Target, the bacterial transcription antitermination protein NusG: MEKSWYVVHTYSGYENKVKTNLEKRVETMGMTDKIFRILVPMEEETEVKNGQKKTAMKKVFPGYVLAEMVMTDDSWYVVRNTPGVTGFVGSTAPIKTDSAAS

Starting nanobody, numbered sequentially along its chain rather than by an antibody scheme: EVQLVESGGGLVQPGGSLRLSCAASDYSISDMLIGWYRQAPGKGREFVAAIPTDGTTDYADSVKGRFTISRDNSKNTVYLQMNSLRAEDTAVYYCAALPLSRVVAIYWGQGTQVTVSS

The two are predicted to dock like this:
């Protein structure tokens, strides 16, 4: 399977916690060759408060985290079981027929 | 390069309805995370609704039950049906798209004005 971006659904407000936890799990569970980048979609936004400009990073898609990864049963499992993750968005291919021998 | 064109904004009375369209080009919407945002004068952009690639939907609490996001893949277009409009819904509405190919960039439309006034 080739590397692709996947959408991971989280509880709203947990996006940064999921990113941090998943990055840690990638290292501790030996997934650095399968899970590469985890991104919370954010953009810089300028606000005027009390007559002053302020720049802040704002979440563009609350409840969504992006993962650049090679999809395997193991990499799927690591992501899916990260605290705060509710699932992958789209066609779930979590446990495939190739793991049916289990 | 993704291009997004919003349409369907206008002036409407409270309790009325509008349907916004976000037509995408150069990428299939089936490969994009798409959402609607709005910005009232003097305020930051506010999330309204999102429709990820599988067609599930997510809404801001302020619009749940009144707004419906949908997609038509054959027209490469995402819609926002806005019912029971209120004065506080007055804003410029933007669609935003995140293509899930190798390009990780957020693209925005030009915006369409929605004005709800009595």

The site on NusG combined a largely hydrophobic strand surface (W5, V7, L39, Y64, L66), nearby loop residues (P41, V60, F61, P62, V89, G90) and an acidic stretch including E43 and E45. The starting nanobody covered it with all three CDRs and with framework residues such as Y37, R45 and W108. All structures and binding effects here are model predictions, and experiments might show otherwise. Every mutation was in the nanobody.

## Step 1: positions 34, 35 and 102

Variant I34→V + G35→R + R102→D had higher predicted target affinity than the starting design. In CDR1, G35 had only grazed target F61, whereas R35 lay against F61 and P62 and hydrogen-bonded to the V60 backbone. Arginine suits such a spot, with a long aliphatic stem and a hydrogen-bonding tip. V34 stayed marginal, and D102 in CDR3 gained a hydrogen bond to target S4.

The pose also shifted: nanobody A96, L100 and I106 gained packing on target F61, V89 and P41, respectively, while nanobody F47 and P52 lost theirs. No single mutation could be credited, and all three were carried forward.

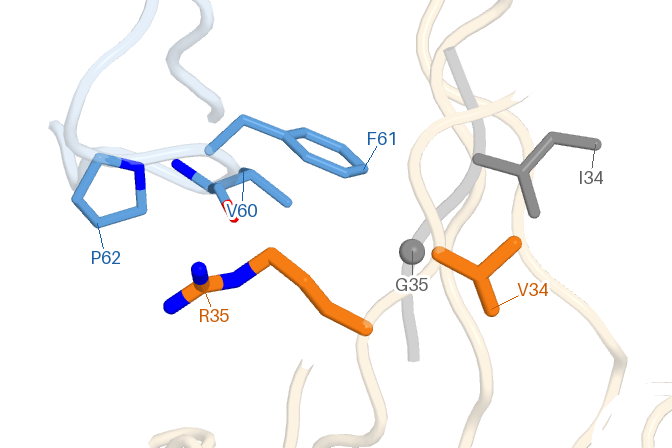
G35→R and I34→V beside target V60, F61 and P62, with old side chains in gray, new ones in orange and target residues in blue. Each close-up shows one of several predicted models, with close polar atoms joined by dashes; only those that persist from model to model count as bonds in the text.

## Step 2: position 99

P99→K was predicted to be strongly unfavorable for binding. This CDR3 proline had only brushed target V7, yet the lysine variant could not be placed confidently on NusG. So slight a contact explains little; the proline may instead have been restraining the loop. The running best was unchanged.

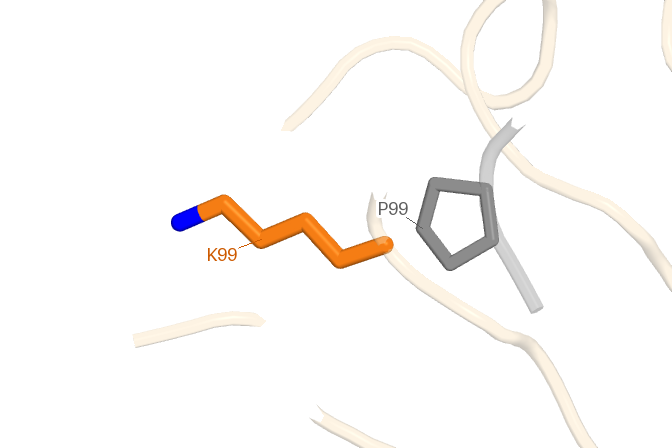
P99→K, with no target residue close enough to be drawn.

## Step 3: positions 33, 99, 103 and 105

Mutant L33→I + P99→K + V103→P + A105→P showed enhanced target binding in the prediction. V103 had made no lasting contact, but P103 set its nonpolar ring against target W5, V7 and L66. I33 kept the leucine's packing on target F61 and Y64. K99 and P105 had no stable contacts, and the D102 hydrogen bond to target S4 disappeared.

K99 was thus tolerated in this company, perhaps because the new prolines supplied other restraints on CDR3. The four mutations, whose shares in the gain were not separated, entered the running best.

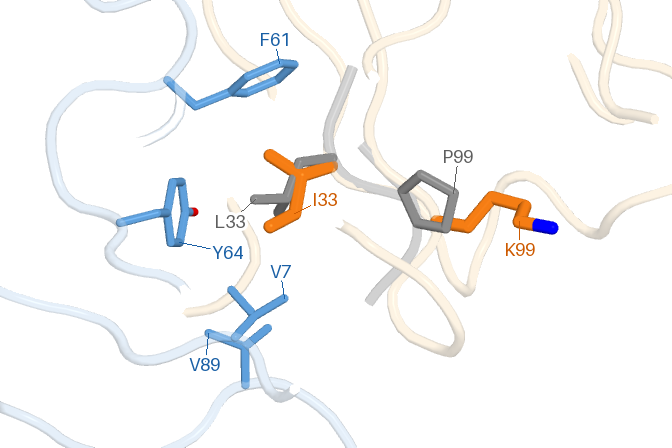
L33→I and P99→K with target V7, F61, Y64 and V89.

## Step 4: positions 54, 97 and 98

The predicted effect of D54→N + A97→L + L98→Y on binding was highly detrimental. No reliable complex emerged. In the running best, D54 in CDR2 had no persistent contact, while A97 grazed target F61 and L98 rested on it. Two larger side chains near that ring may have crowded it. The variant was dropped.

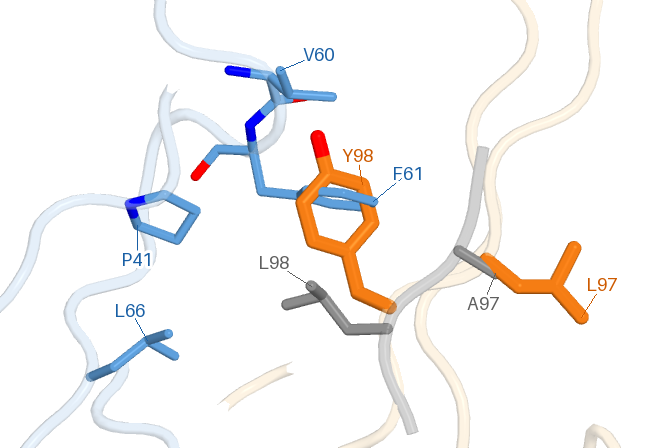
L98→Y and A97→L laid onto the earlier pose, with target P41, V60, F61 and L66.

## Step 5: positions 33, 35, 98 and 100

Variant I33→L + R35→G + L98→G + L100→I had far lower predicted affinity than the running best. Its placement was uncertain, and it was discarded. The glycines removed two side chains that had covered target F61, a plausible cause. L100 had packed on target V7 and V89, so its altered branching could also have mattered. Leucine at 33 had been accommodated in earlier designs.

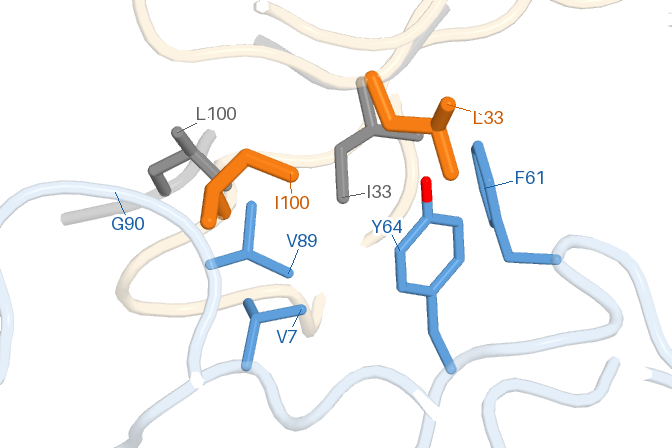
L100→I and I33→L laid onto the earlier pose, with target V7, F61, Y64, V89 and G90.

## Step 6: position 100

L100→F was computed to be very unfavorable for binding. Leucine had fitted against target V7 and V89, but phenylalanine left the binding mode unresolved. Both are hydrophobic, which suggests that the larger, rigid ring was the wrong shape for this spot. L100 stayed.

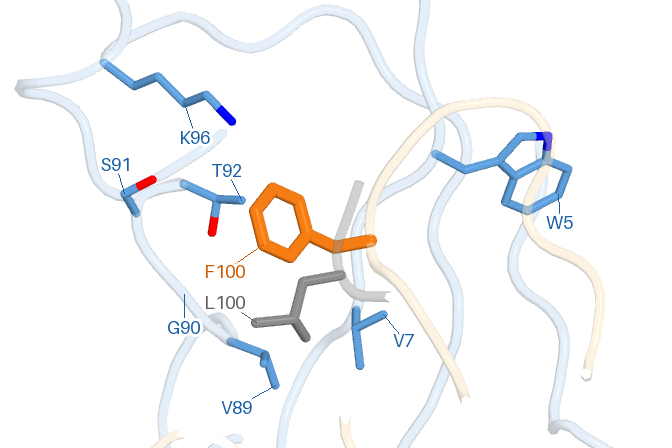
L100→F with target W5, V7, V89, G90, S91, T92 and K96.

## Step 7: position 33

Mutant I33→F showed sharply diminished target binding in the model. Isoleucine, like leucine before it, had nestled against target F61 and Y64. Phenylalanine might seem a natural partner for those rings, but it yielded no dependable pose, probably for lack of room. I33 was retained.

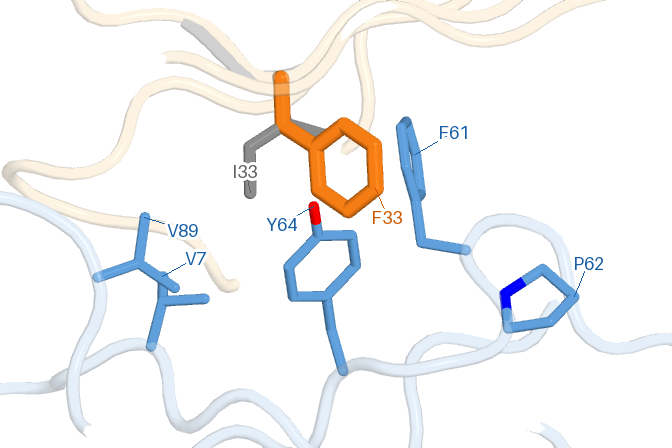
I33→F laid onto the earlier pose, with target V7, F61, P62, Y64 and V89.

## Step 8: positions 35, 96, 97 and 103

The modelled effect of R35→D + A96→M + A97→Y + P103→D on binding was severely detrimental. The variant found no convincing position and was set aside. R35 had covered target F61 and P62, by now hydrogen-bonding to the P62 backbone, and P103 had covered target W5, V7 and L66. Aspartate is short and costly to bury on such nonpolar surfaces. Enlarging the two alanines near target F61 may have added crowding.

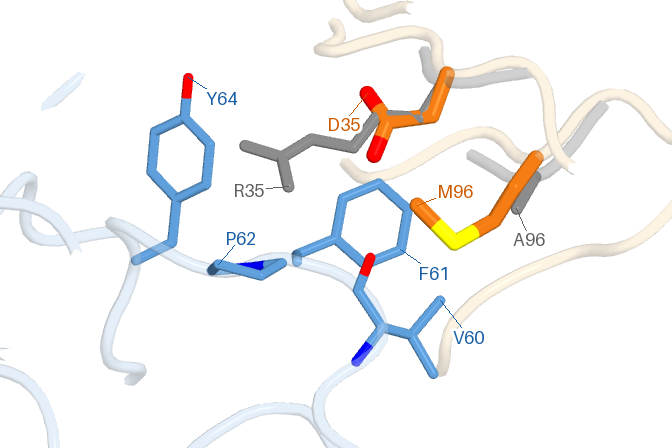
R35→D and A96→M laid onto the earlier pose, with target V60, F61, P62 and Y64.

## Step 9: positions 33, 53 and 103

Variant I33→V + T53→I + P103→Y fell far below the running best in predicted affinity. It had no trustworthy pose and was not kept. Valine shortened the side chain facing target F61 and Y64, and tyrosine replaced the compact ring on target W5, V7 and L66; either might have spoiled the fit. T53 in CDR2 had only skimmed target V89.

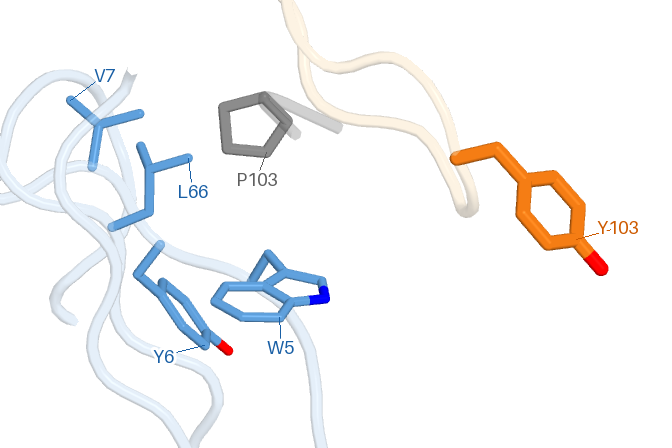
P103→Y laid onto the earlier pose, with target W5, Y6, V7 and L66.

## Step 10: position 106

I106→V was predicted to be markedly unfavorable for binding. I106 in CDR3 had packed against target P41, E43, V60 and F61, while valine reached only F61. The variant still docked, so the loss could be linked fairly directly to one missing carbon, which apparently let isoleucine fill this recess. I106 stayed.

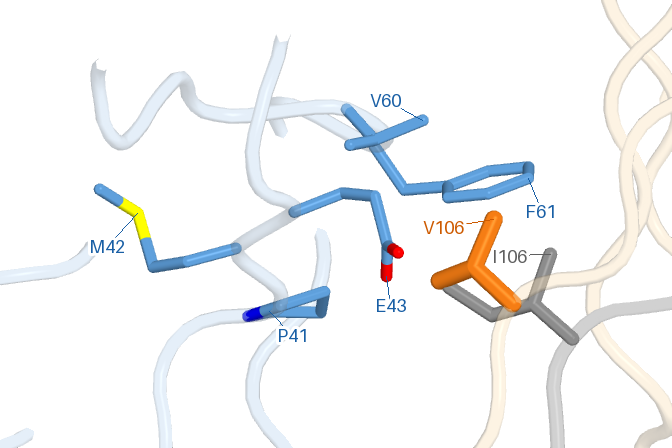
I106→V with target P41, M42, E43, V60 and F61.

## Step 11: positions 33, 35 and 53

Mutant I33→V + R35→Y + T53→I had greatly diminished predicted binding. The model could not settle on a complex, and the variant was dropped. Tyrosine may have been too rigid to follow arginine's path across target F61 and P62 to the backbone. However, V33 and I53 were shared with step 9 and could have accounted for both results.

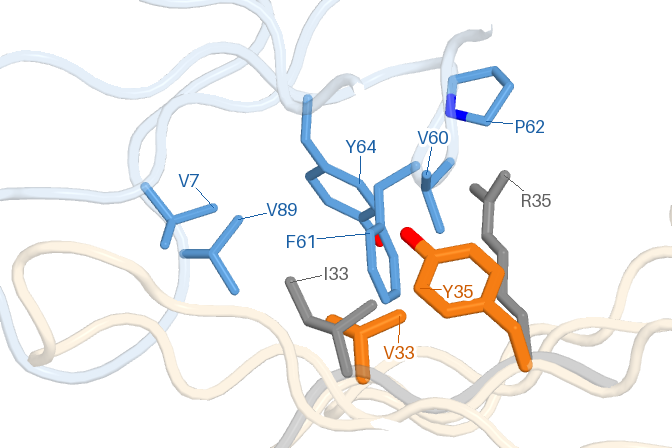
R35→Y and I33→V laid onto the earlier pose, with target V7, V60, F61, P62, Y64 and V89.

## Step 12: position 104

The predicted effect of V104→I on binding was neutral. Both side chains lay against target W5 from CDR3, so the added carbon seemed to find room but no new partner. The running best kept V104.

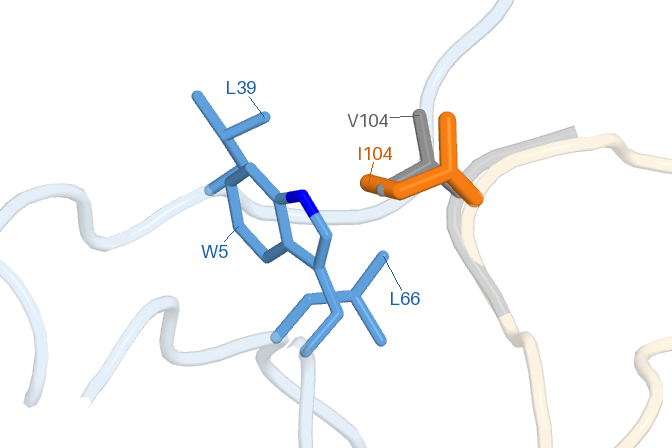
V104→I with target W5, L39 and L66.

## Step 13: positions 33, 35, 54 and 104

Variant I33→L + R35→H + D54→Q + V104→L had much lower computed affinity than the running best. It lacked a credible pose and was discarded. Histidine probably could not match arginine's reach over target F61 and P62. The other mutations were milder, keeping aliphatic residues at 33 and 104 and changing the noncontacting D54, but none was tested alone.

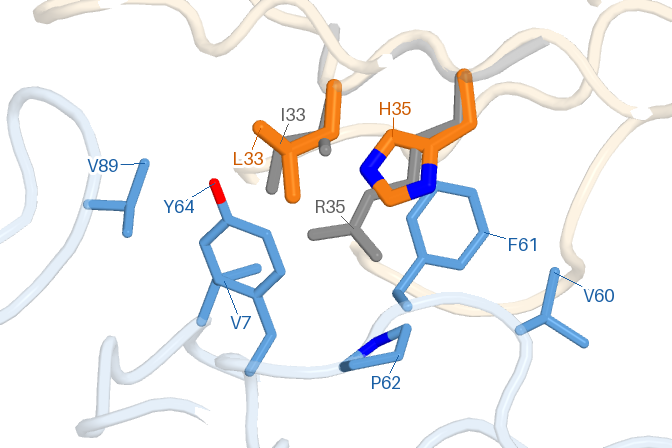
R35→H and I33→L laid onto the earlier pose, with target V7, V60, F61, P62, Y64 and V89.

## Step 14: positions 35, 98, 100 and 103

R35→W + L98→I + L100→I + P103→T was modelled as highly unfavorable for binding. No well-defined complex formed. The mutations reshaped the packing on target F61 and P62 (35 and 98), V7 and V89 (100), and W5, V7 and L66 (103) all at once. Tryptophan's bulk and threonine's hydroxyl were both plausible liabilities. None was carried forward.

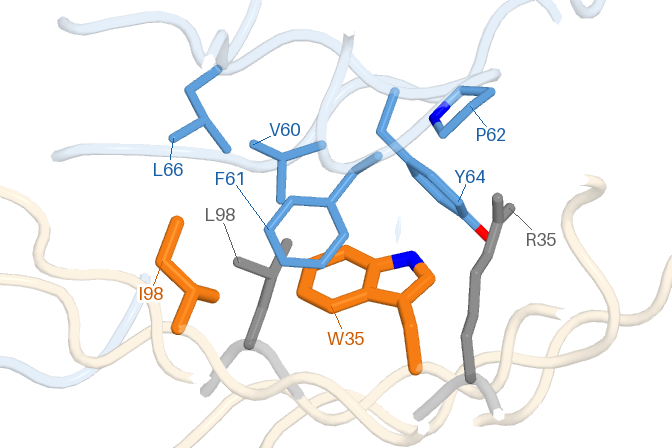
R35→W and L98→I with target V60, F61, P62, Y64 and L66.

## Step 15: position 52

Mutant P52→A showed greatly enhanced target binding in the prediction. P52 in CDR2 had lost its packing on target Y64 and V89 in step 1, and A52 made only a glancing contact with Y64. That hardly explains so large a gain; removing the proline may have let CDR2 relax. This variant became the running best.

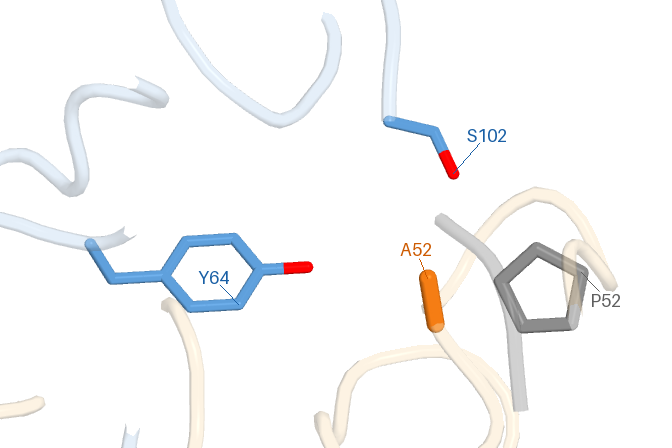
P52→A with target Y64 and S102.

## Step 16: positions 53, 96, 100 and 106

The predicted effect of T53→H + A96→F + L100→A + I106→N on binding was strongly detrimental. The variant could not be docked with confidence and was dropped. Alanine gave up the leucine's reach to target V7 and V89, and asparagine put a polar group where even valine had fallen short. T53 and A96 had made only slight contacts, and larger rings there may not have fitted.

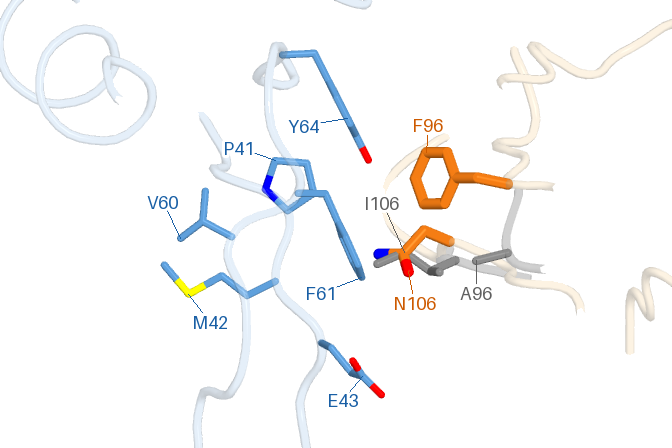
I106→N and A96→F with target P41, M42, E43, V60, F61 and Y64.

## What NusG wants from a binder

The best design overall came from step 15: EVQLVESGGGLVQPGGSLRLSCAASDYSISDMIVRWYRQAPGKGREFVAAIATDGTTDYADSVKGRFTISRDNSKNTVYLQMNSLRAEDTAVYYCAALKLSDPVPIYWGQGTQVTVSS

It carried L33→I + I34→V + G35→R + P52→A + P99→K + R102→D + V103→P + A105→P. Its modelled interface was confident, and its predicted binding was far better than at the start.

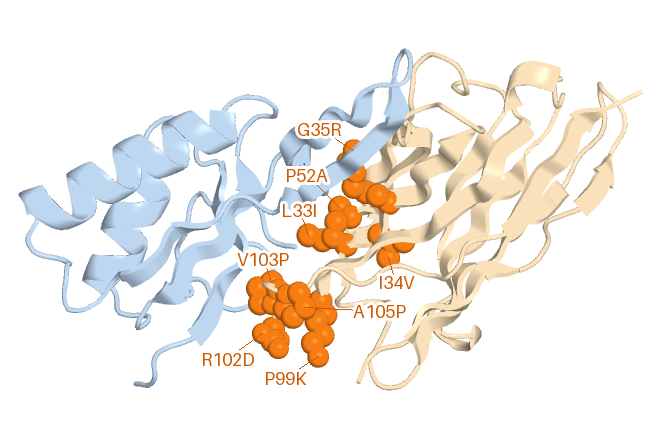
The whole final complex, with the target in pale blue, the nanobody in pale orange and side chains that differ from the start as orange spheres.

The predictions favor a close, mostly aliphatic fit around target F61, supplied by nanobody I33, L98, I106 and the stem of R35, whose hydrogen bond went to the target V60 backbone in the final model. Every variant that replaced R35 fared badly, though each carried other mutations. Across target W5, V7, L39, L66 and V89, the models favor compact nonpolar residues: leucine at 100, proline at 103, and valine or isoleucine at 104. In CDR2, they prefer alanine to proline at 52.

The framework supplied polar anchors in the final model. Y37 hydrogen-bonded to the target V60 backbone and W108 to target E43, G44 made a backbone hydrogen bond with target E47, and R45 held target E45 by a backbone hydrogen bond and a salt bridge. These positions were never varied.

The clearest things the predictions advise against are phenylalanine at 33 or 100, a shorter side chain at 106, and lysine in place of P99 without accompanying changes. On weaker evidence from combined mutations, they also discourage bulk at 96 and 97 and polar residues at 103.